Substitutions in a nanobody against a putative phage abortive infection protein

The target is a putative phage abortive infection protein from Enterobacteriaceae, possibly a single domain of it.

Target sequence: MNREQKLSHYYRFVYNLLKFIDGSNLSDVHKKKYVNILRAQLSDYELLMLFYNGQSPKGKKFIFYFEKYSLLDNLPVNKLIFKIHVVFCEKSAWGDNDEALRYFPQTD

Starting nanobody, numbered sequentially along the chain: QVQLVESGGGLVQPGGRLRLSCAASGFLFGIKIIQWYRQSPGTERELVAAISVDDDRTDYGDSVKGRFTISRDNAKTTVYLEMNSLKPEDTATYYCSATKRFDDYWGRGTQVTVSS

Computed backbone of the complex, before any changes:
Amino acid sequence: MNREQKLSHYYRFVYNLLKFIDGSNLSDVHKKKYVNILRAQLSDYELLMLFYNGQSPKGKKFIFYFEKYSLLDNLPVNKLIFKIHVVFCEKSAWGDNDEALRYFPQTD
Amino acid sequence: QVQLVESGGGLVQPGGRLRLSCAASGFLFGIKIIQWYRQSPGTERELVAAISVDDDRTDYGDSVKGRFTISRDNAKTTVYLEMNSLKPEDTATYYCSATKRFDDYWGRGTQVTVSS
């Protein structure tokens, strides 16, 4: 099994967990709670791989969850291939990630 | 939708110069980043340089920093890659890529060969 095949199984697992939580009848507050627990289980490397997978046809379904749940809040921008890649997702994906937020226009 | 056409590749001696062009056409609204990638046979595709559409910030791969320059024309429809001090290891097919939020667009590539 090559590297792409191993990552595909991993991405499917993470996607199905997000889909399960998001598709539940829980309140938005509780959905955020469980998504945050899932996010806490992801290493910086795993989160980085999910981010770049979101730029592919197979992975772009993650972009919805990144933006809805601010999953990139803790992603270190210095680990991106290029720091300007921050703008591949909308501002909401980054939550309170101060380093990433510098790459978006200020609205005041 | 979005079409990207690369040009300007060719054969050049070490130490030489080339300028690649990436002409963008179609519905360009929402494009966030335009990038140059390169790939040599037997290697993974390498990100060379990137420019952000909103404010023309640039970023470069370590192997080309100081030698290559990415820029855009005033009409914002063409992205350039100025390549100076070319080395044999710069030999590759160079691809232009543009990214909207959910879609990537790719050109067909242009060949650059650096050989004495």

Every structure and every effect on binding described here is a computed prediction, not a measurement.

The first step combines I33V, R57I, R101K and F102Y. In the binder, I33 rests against target I84, H85, V87 and F88, R57 against target Y103, and R101 forms salt bridges with target E67 and E90. Binder F102 touches target I63 and hydrogen-bonds through its backbone to target K60. The variant is likely a poorer binder than the starting design, which remains the incumbent. No reliable pose emerges, so the cause stays open.

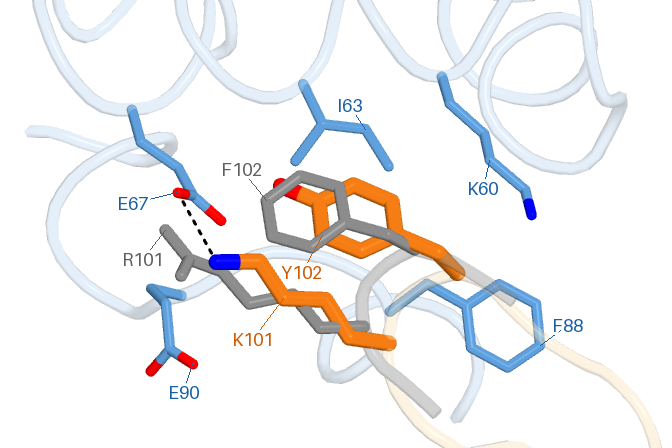
R101K and F102Y near target K60, I63, E67, F88 and E90, with old side chains gray, new ones orange and target residues blue. Each close-up shows one of several predicted models, with close polar atoms joined by dashes; the text counts only contacts that most of the models share.

Next is D54L, at a CDR2 aspartate with no stable contact. Predicted affinity improves, and this design becomes the incumbent. The leucine lies against target V87 and P105. It probably covers a nonpolar patch that a carboxylate, which is costly to strip of water, could not use.

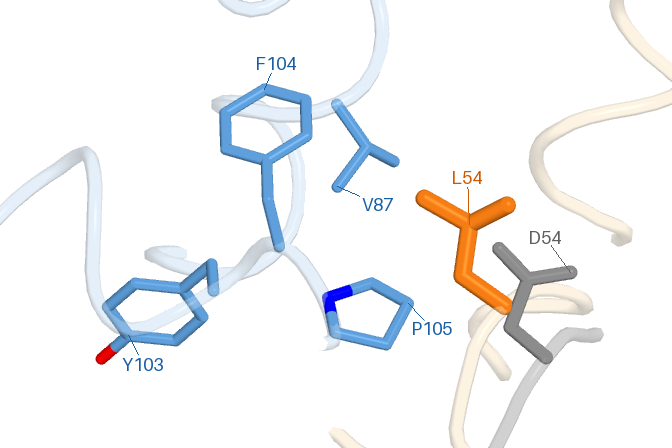
D54L beside target V87, Y103, F104 and P105.

K32H and S52W follow. Binder K32 in CDR1 lies along target V87 and F88 and pairs with target E90, while binder S52 grazes target I84 and V87. The pair is predicted to weaken binding greatly, and the complex cannot be placed with confidence. Histidine may lack the reach and charge for the salt bridge, or tryptophan may be too large for the serine's space.

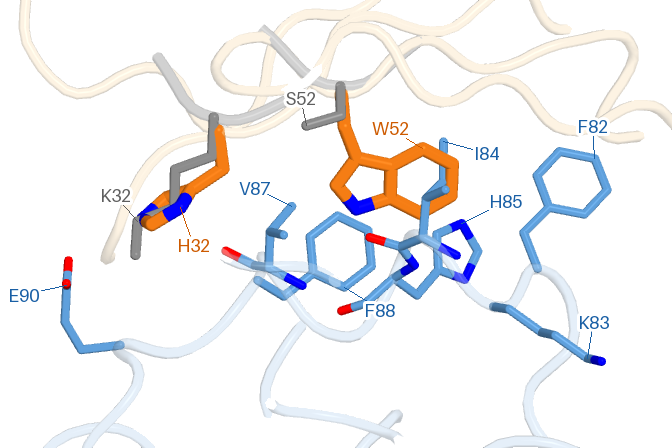
S52W and K32H laid onto the earlier design's pose, with target F82 through H85, V87, F88 and E90.

The next step makes K32R, R57P, T58S and D59N. Besides the K32 contacts, this involves binder R57, which touches target Y103 and hydrogen-bonds to the backbone of target R102, and binder T58, which brushes target I84. Binder D59 sits against target F82 and I84 and hydrogen-bonds to the backbone of target K83 and I84. In the model, the change seems to hurt badly. R32 keeps the salt bridge and N59 keeps the aspartate's contacts, but S58 loses touch and P57 only skims target I84. Proline is a plausible cause, since it gives up the arginine's partners and constrains the CDR2 backbone.

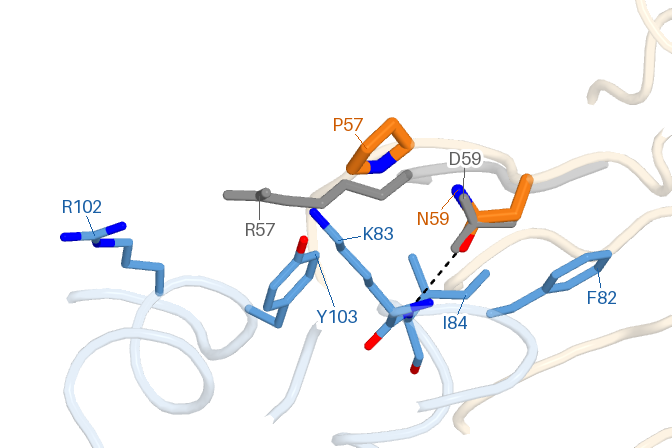
D59N and R57P near target F82, K83, I84, R102 and Y103.

L54M, D59M, R101D and F102A are then tried together. They replace the leucine on target V87 and P105, the backbone-binding aspartate, the arginine paired with target E67 and the ring on target I63. The result is likely a far poorer binder than the incumbent, with no dependable pose. Methionine cannot reproduce the aspartate's hydrogen bonds, and D101 would face an acidic partner, so several explanations compete.

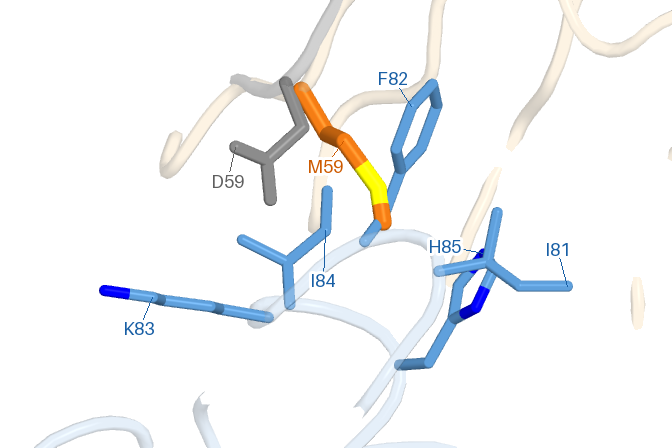
D59M laid onto the earlier design's pose, with target I81 through H85.

R57I and F102Y return as a pair, altering the binder's contacts with target R102 and Y103 and with target I63. Predicted affinity worsens. I57 lies against target I84 and Y103 without the arginine's hydrogen bond, and Y102 touches target K60 and I63. Elsewhere, binder D103 gains a salt bridge to target K60, while binder D59 loses its bond to the target I84 backbone. The added contacts may not repay these lost hydrogen bonds.

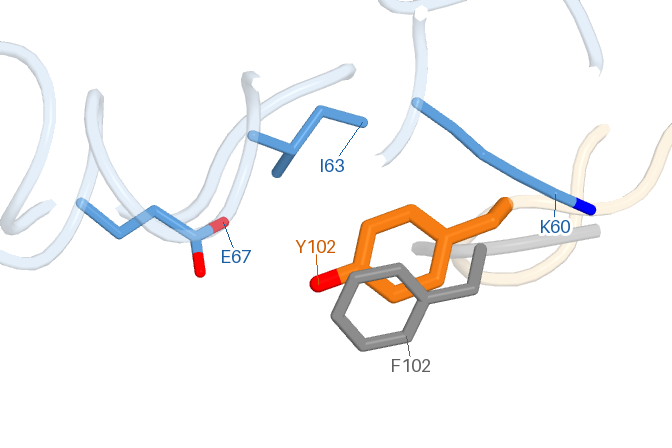
F102Y beside target K60, I63 and E67.

Another step brings I33F, I51V, R57Y and D104H. Binder I33 sits among target I84, V87 and F88, binder I51 brushes target I84, binder R57 meets target R102 and Y103, and binder D104 pairs with target K60. The set is predicted to weaken binding sharply and yields no trustworthy pose. Crowding by a ring at position 33 is one possibility, and the loss of an ion pair is another.

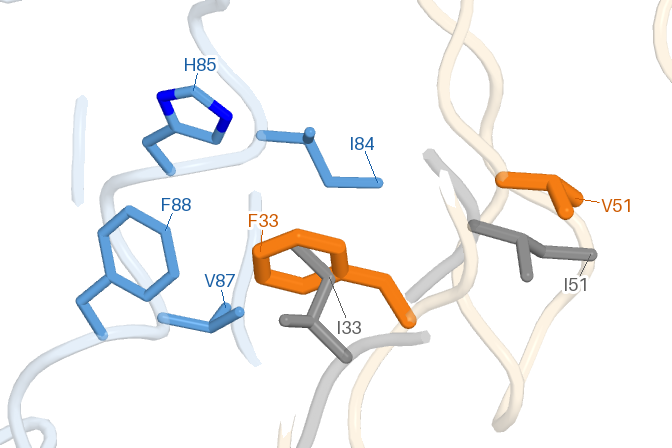
I33F and I51V near target I84, H85, V87 and F88.

Q35T and D59Y replace the binder's hydrogen-bonding partners for target H85 and for the backbone of target K83 and I84. The change seems to hurt predicted binding severely, and the model finds no convincing arrangement. Threonine is probably too short to stand in for glutamine, and tyrosine too long to stand in for aspartate.

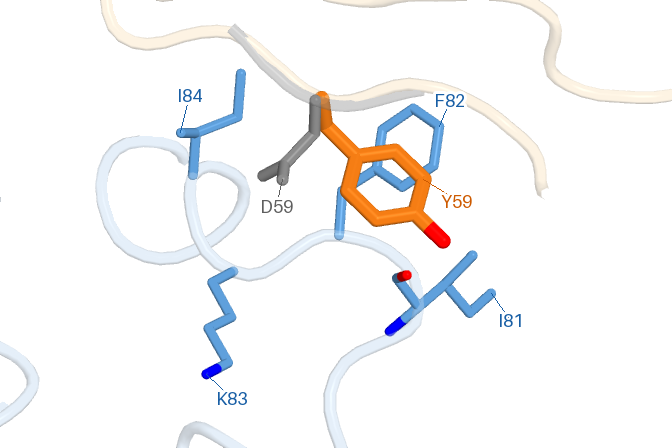
D59Y laid onto the earlier design's pose, with target I81 through I84.

F29G, K32R, D55T and R57Q come next. Binder F29 has no lasting contact, K32 meets target V87, F88 and E90, D55 grazes target Y103, and R57 engages target R102 and Y103. This variant is likely a better binder than the incumbent, and all four substitutions are carried forward. R32 keeps the salt bridge and adds a hydrogen bond to the target V87 backbone, though it leaves F88. T55 settles against target F104 and P105, Q57 retains only target Y103, and G29 touches nothing steadily. Binder R101 also gains a salt bridge to target E90. Arginine's extra hydrogen-bond donors and an uncharged residue beside the nonpolar loop could each help, but neither is isolated. The bond to target R102 appears dispensable here.

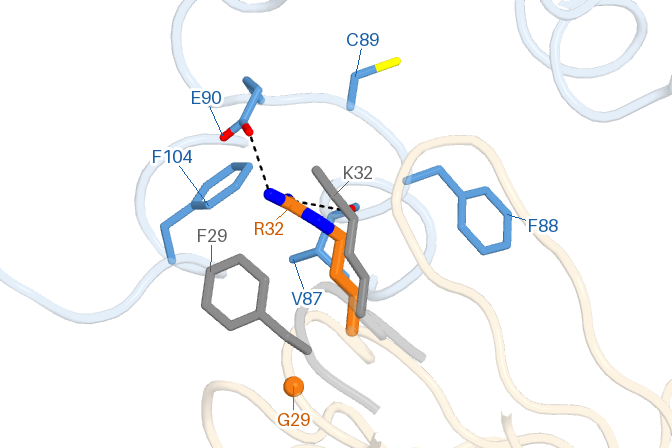
K32R and F29G near target V87 through E90 and F104.

The following step makes Q35T, Q57Y, D59W and T99V. Binder Q35 and D59 hydrogen-bond to target H85 and the K83–I84 backbone, while binder Q57 and T99 lean on target Y103 and F88, respectively. Predicted affinity falls steeply, and no pose is well supported. Removing Q35 and D59 together again is the likeliest explanation, which leaves the other substitutions hard to judge.

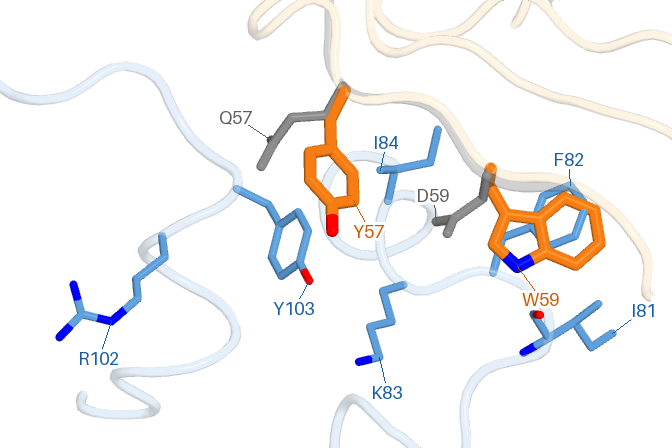
D59W and Q57Y laid onto the earlier design's pose, with target I81 through I84, R102 and Y103.

I51N and R101G alter a binder residue that just reaches target I84 and the CDR3 arginine that bridges target E67 and E90. The pair is predicted to weaken binding greatly. N51 still grazes target I84, and binder S52 moves against it, but G101 has no stable partner. The lost salt bridges probably matter most, although asparagine could also unsettle the nanobody's own fold.

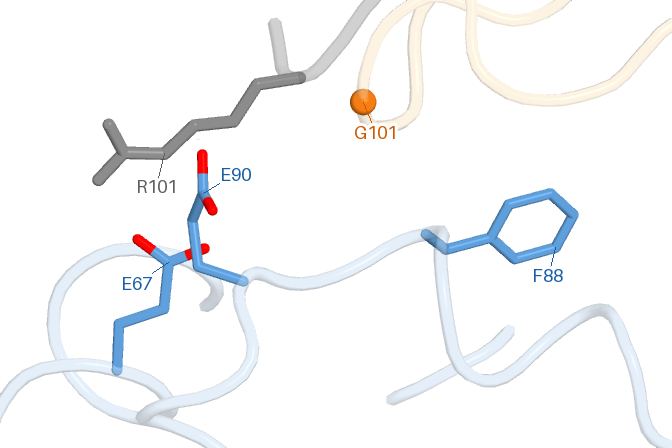
R101G near target E67, F88 and E90.

T99V and D103L both lie in CDR3, where T99 rests on target F88 and D103 makes only glancing contact with target K60. The change seems to help predicted binding, and both substitutions join the incumbent. V99 stays on target F88, and L103 brushes target Q55. Binder F102 gains contact with target K60 and F64, while binder I33 slips off target H85. Valine keeps threonine's shape but trades a hydroxyl for a methyl, which should suit an aromatic neighbor. The closer fit of F102 may also contribute.

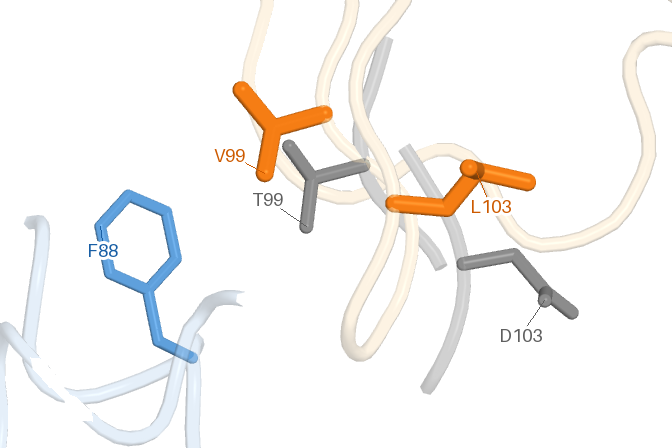
T99V and D103L, with target F88.

R32Y, Q35A, S52K and D59E are tried next. Binder R32 holds target V87 and E90, Q35 bonds to target H85, S52 skims target I84, and D59 binds the target K83–I84 backbone. The variant is likely a far poorer binder than the incumbent and has no reliable pose. Tyrosine and alanine cannot supply the same polar interactions, and glutamate may carry its carboxylate too far.

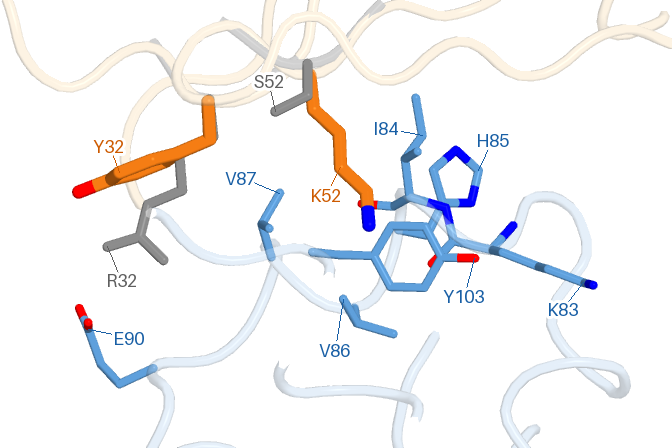
R32Y and S52K laid onto the earlier design's pose, with target K83 through V87, E90 and Y103.

Then come A50M, T55F, T58W and R101H. Binder A50 fits against target F82 and I84, T55 against target F104 and P105, T58 brushes target I84, and R101 bridges target E67 and E90. Predicted affinity worsens greatly, and the placement of the binder is uncertain. The bulkier CDR2 may no longer fit, and a mostly neutral histidine is presumably a poor partner for the glutamates.

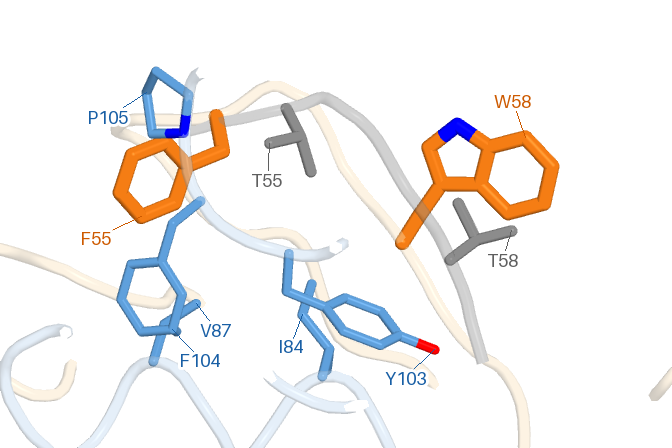
T55F and T58W near target I84, V87, Y103, F104 and P105.

A further step makes G30S, S52A, L54R and F102Y. Binder G30 has no regular partner, S52 grazes target I84, L54 covers target V87 and P105, and F102 meets target K60, I63 and F64. The set is predicted to weaken binding. S30 and A52 add little, R54 keeps only target P105, and Y102 keeps only target I63. Binder T55 also leaves target F104, and binder R101 loses its bridge to target E90. More polar groups at 54 and 102 seem less suited to these largely nonpolar surfaces.

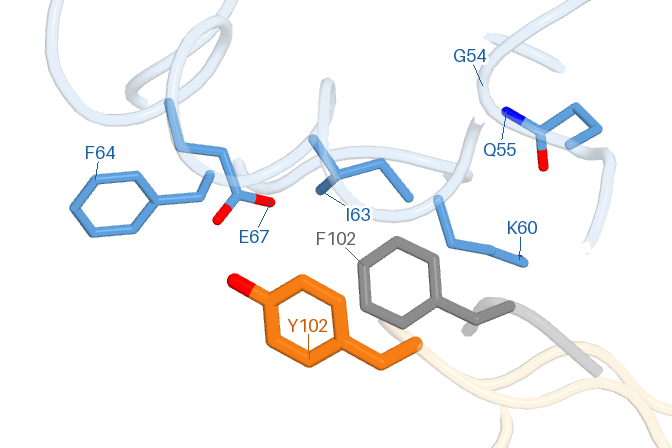
F102Y among target G54, Q55, K60, I63, F64 and E67.

D59I is made alone, at the aspartate that touches target F82 and I84 and bonds to the K83–I84 backbone. The change seems to hurt predicted binding badly. Isoleucine keeps the nonpolar contacts but none of the hydrogen bonds. Binder Q35 also loses target H85, and binder A50 loses target F82 and I84, despite new contacts from S52, L54 and F102. The aspartate probably satisfies exposed backbone amides and thereby positions its neighbors.

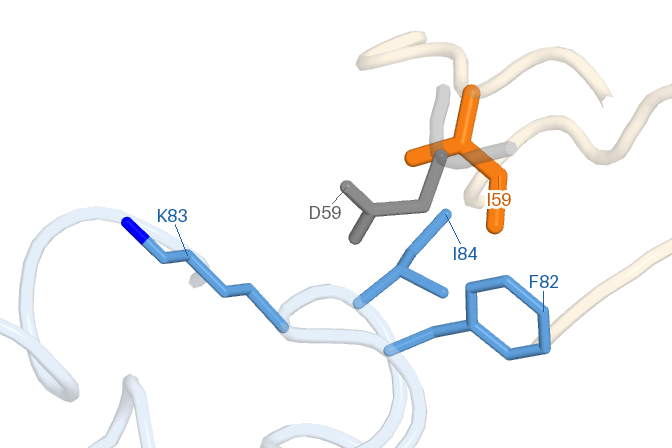
D59I beside target F82, K83 and I84.

T55W and V99L enlarge the binder residues that rest on target F104 and P105 and on target F88. This is likely a far poorer binder than the incumbent. L99 still touches target F88, but W55 leaves its patch and only skims target Y103. Binder R32 and I33 gain contact with target F88 and H85, while binder D59 loses its bond to the target I84 backbone. Tryptophan may be too bulky for its site, though leucine could share the blame.

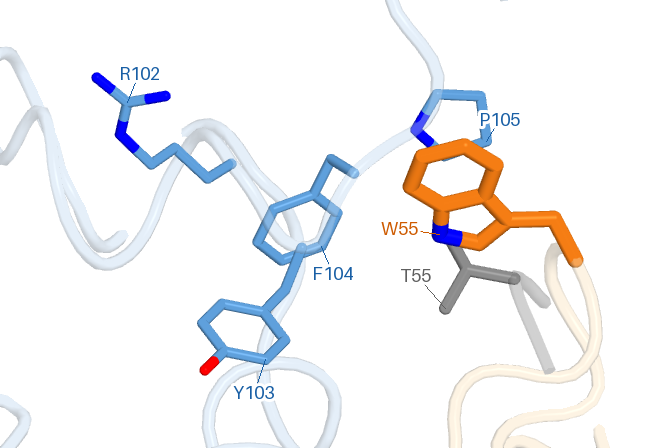
T55W near target R102, Y103, F104 and P105.

V99I lengthens the binder side chain on target F88 by one carbon. Predicted affinity is about maintained, and the incumbent keeps valine. I99 makes the same contact, and binder F102 additionally reaches target Q55. The site appears to tolerate the extra carbon without rewarding it.

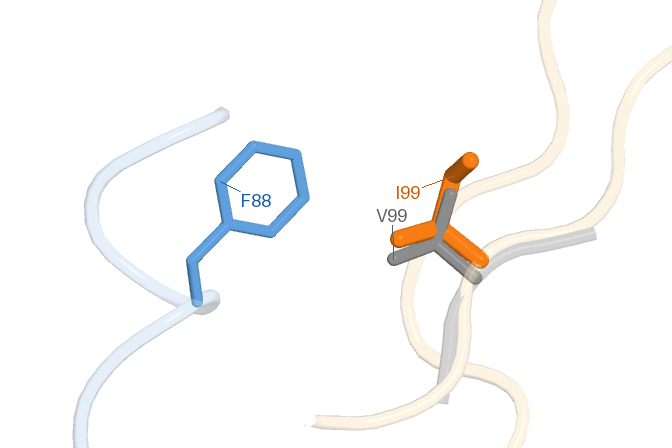
V99I beside target F88.

The best design overall carries F29G, K32R, D54L, D55T, R57Q, T99V and D103L. It is predicted to bind far better than the starting nanobody, with a confidently modelled interface.

Final sequence: QVQLVESGGGLVQPGGRLRLSCAASGFLGGIRIIQWYRQSPGTERELVAAISVLTDQTDYGDSVKGRFTISRDNAKTTVYLEMNSLKPEDTATYYCSAVKRFLDYWGRGTQVTVSS

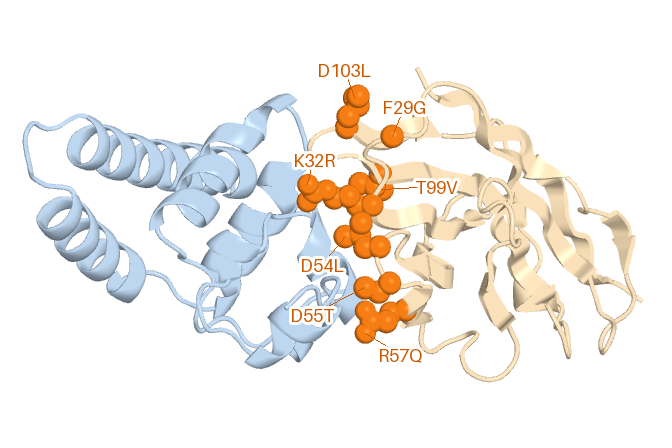
The final complex, with the target pale blue, the binder pale orange and side chains that differ from the start as orange spheres.

The predictions favor a binder that covers the target's nonpolar F82, I84, V87 and F88 with aliphatic side chains, supplied by I33, framework L47, A50 and valine or isoleucine at 99. They favor leucine at 54 against target V87 and P105, a compact, uncharged residue such as threonine at 55 against target F104 and P105, and phenylalanine at 102 against target K60, I63 and F64. Glutamine at 57 suffices for target Y103.

The favored polar partners are aspartate at 59 for the target K83–I84 backbone, glutamine at 35 for target H85, arginine at 32 for target E90 and the V87 backbone, and arginine at 101 for target E67 and E90. The predictions argue against replacing D59, Q35 or R101, against large rings at 33, 52, 55 or 58, and against proline at 57 or tyrosine at 102. The evidence is firmest for leucine at 54, aspartate at 59 and the tolerance at 99, since the other preferences rest on modelled contacts and on substitutions made in groups.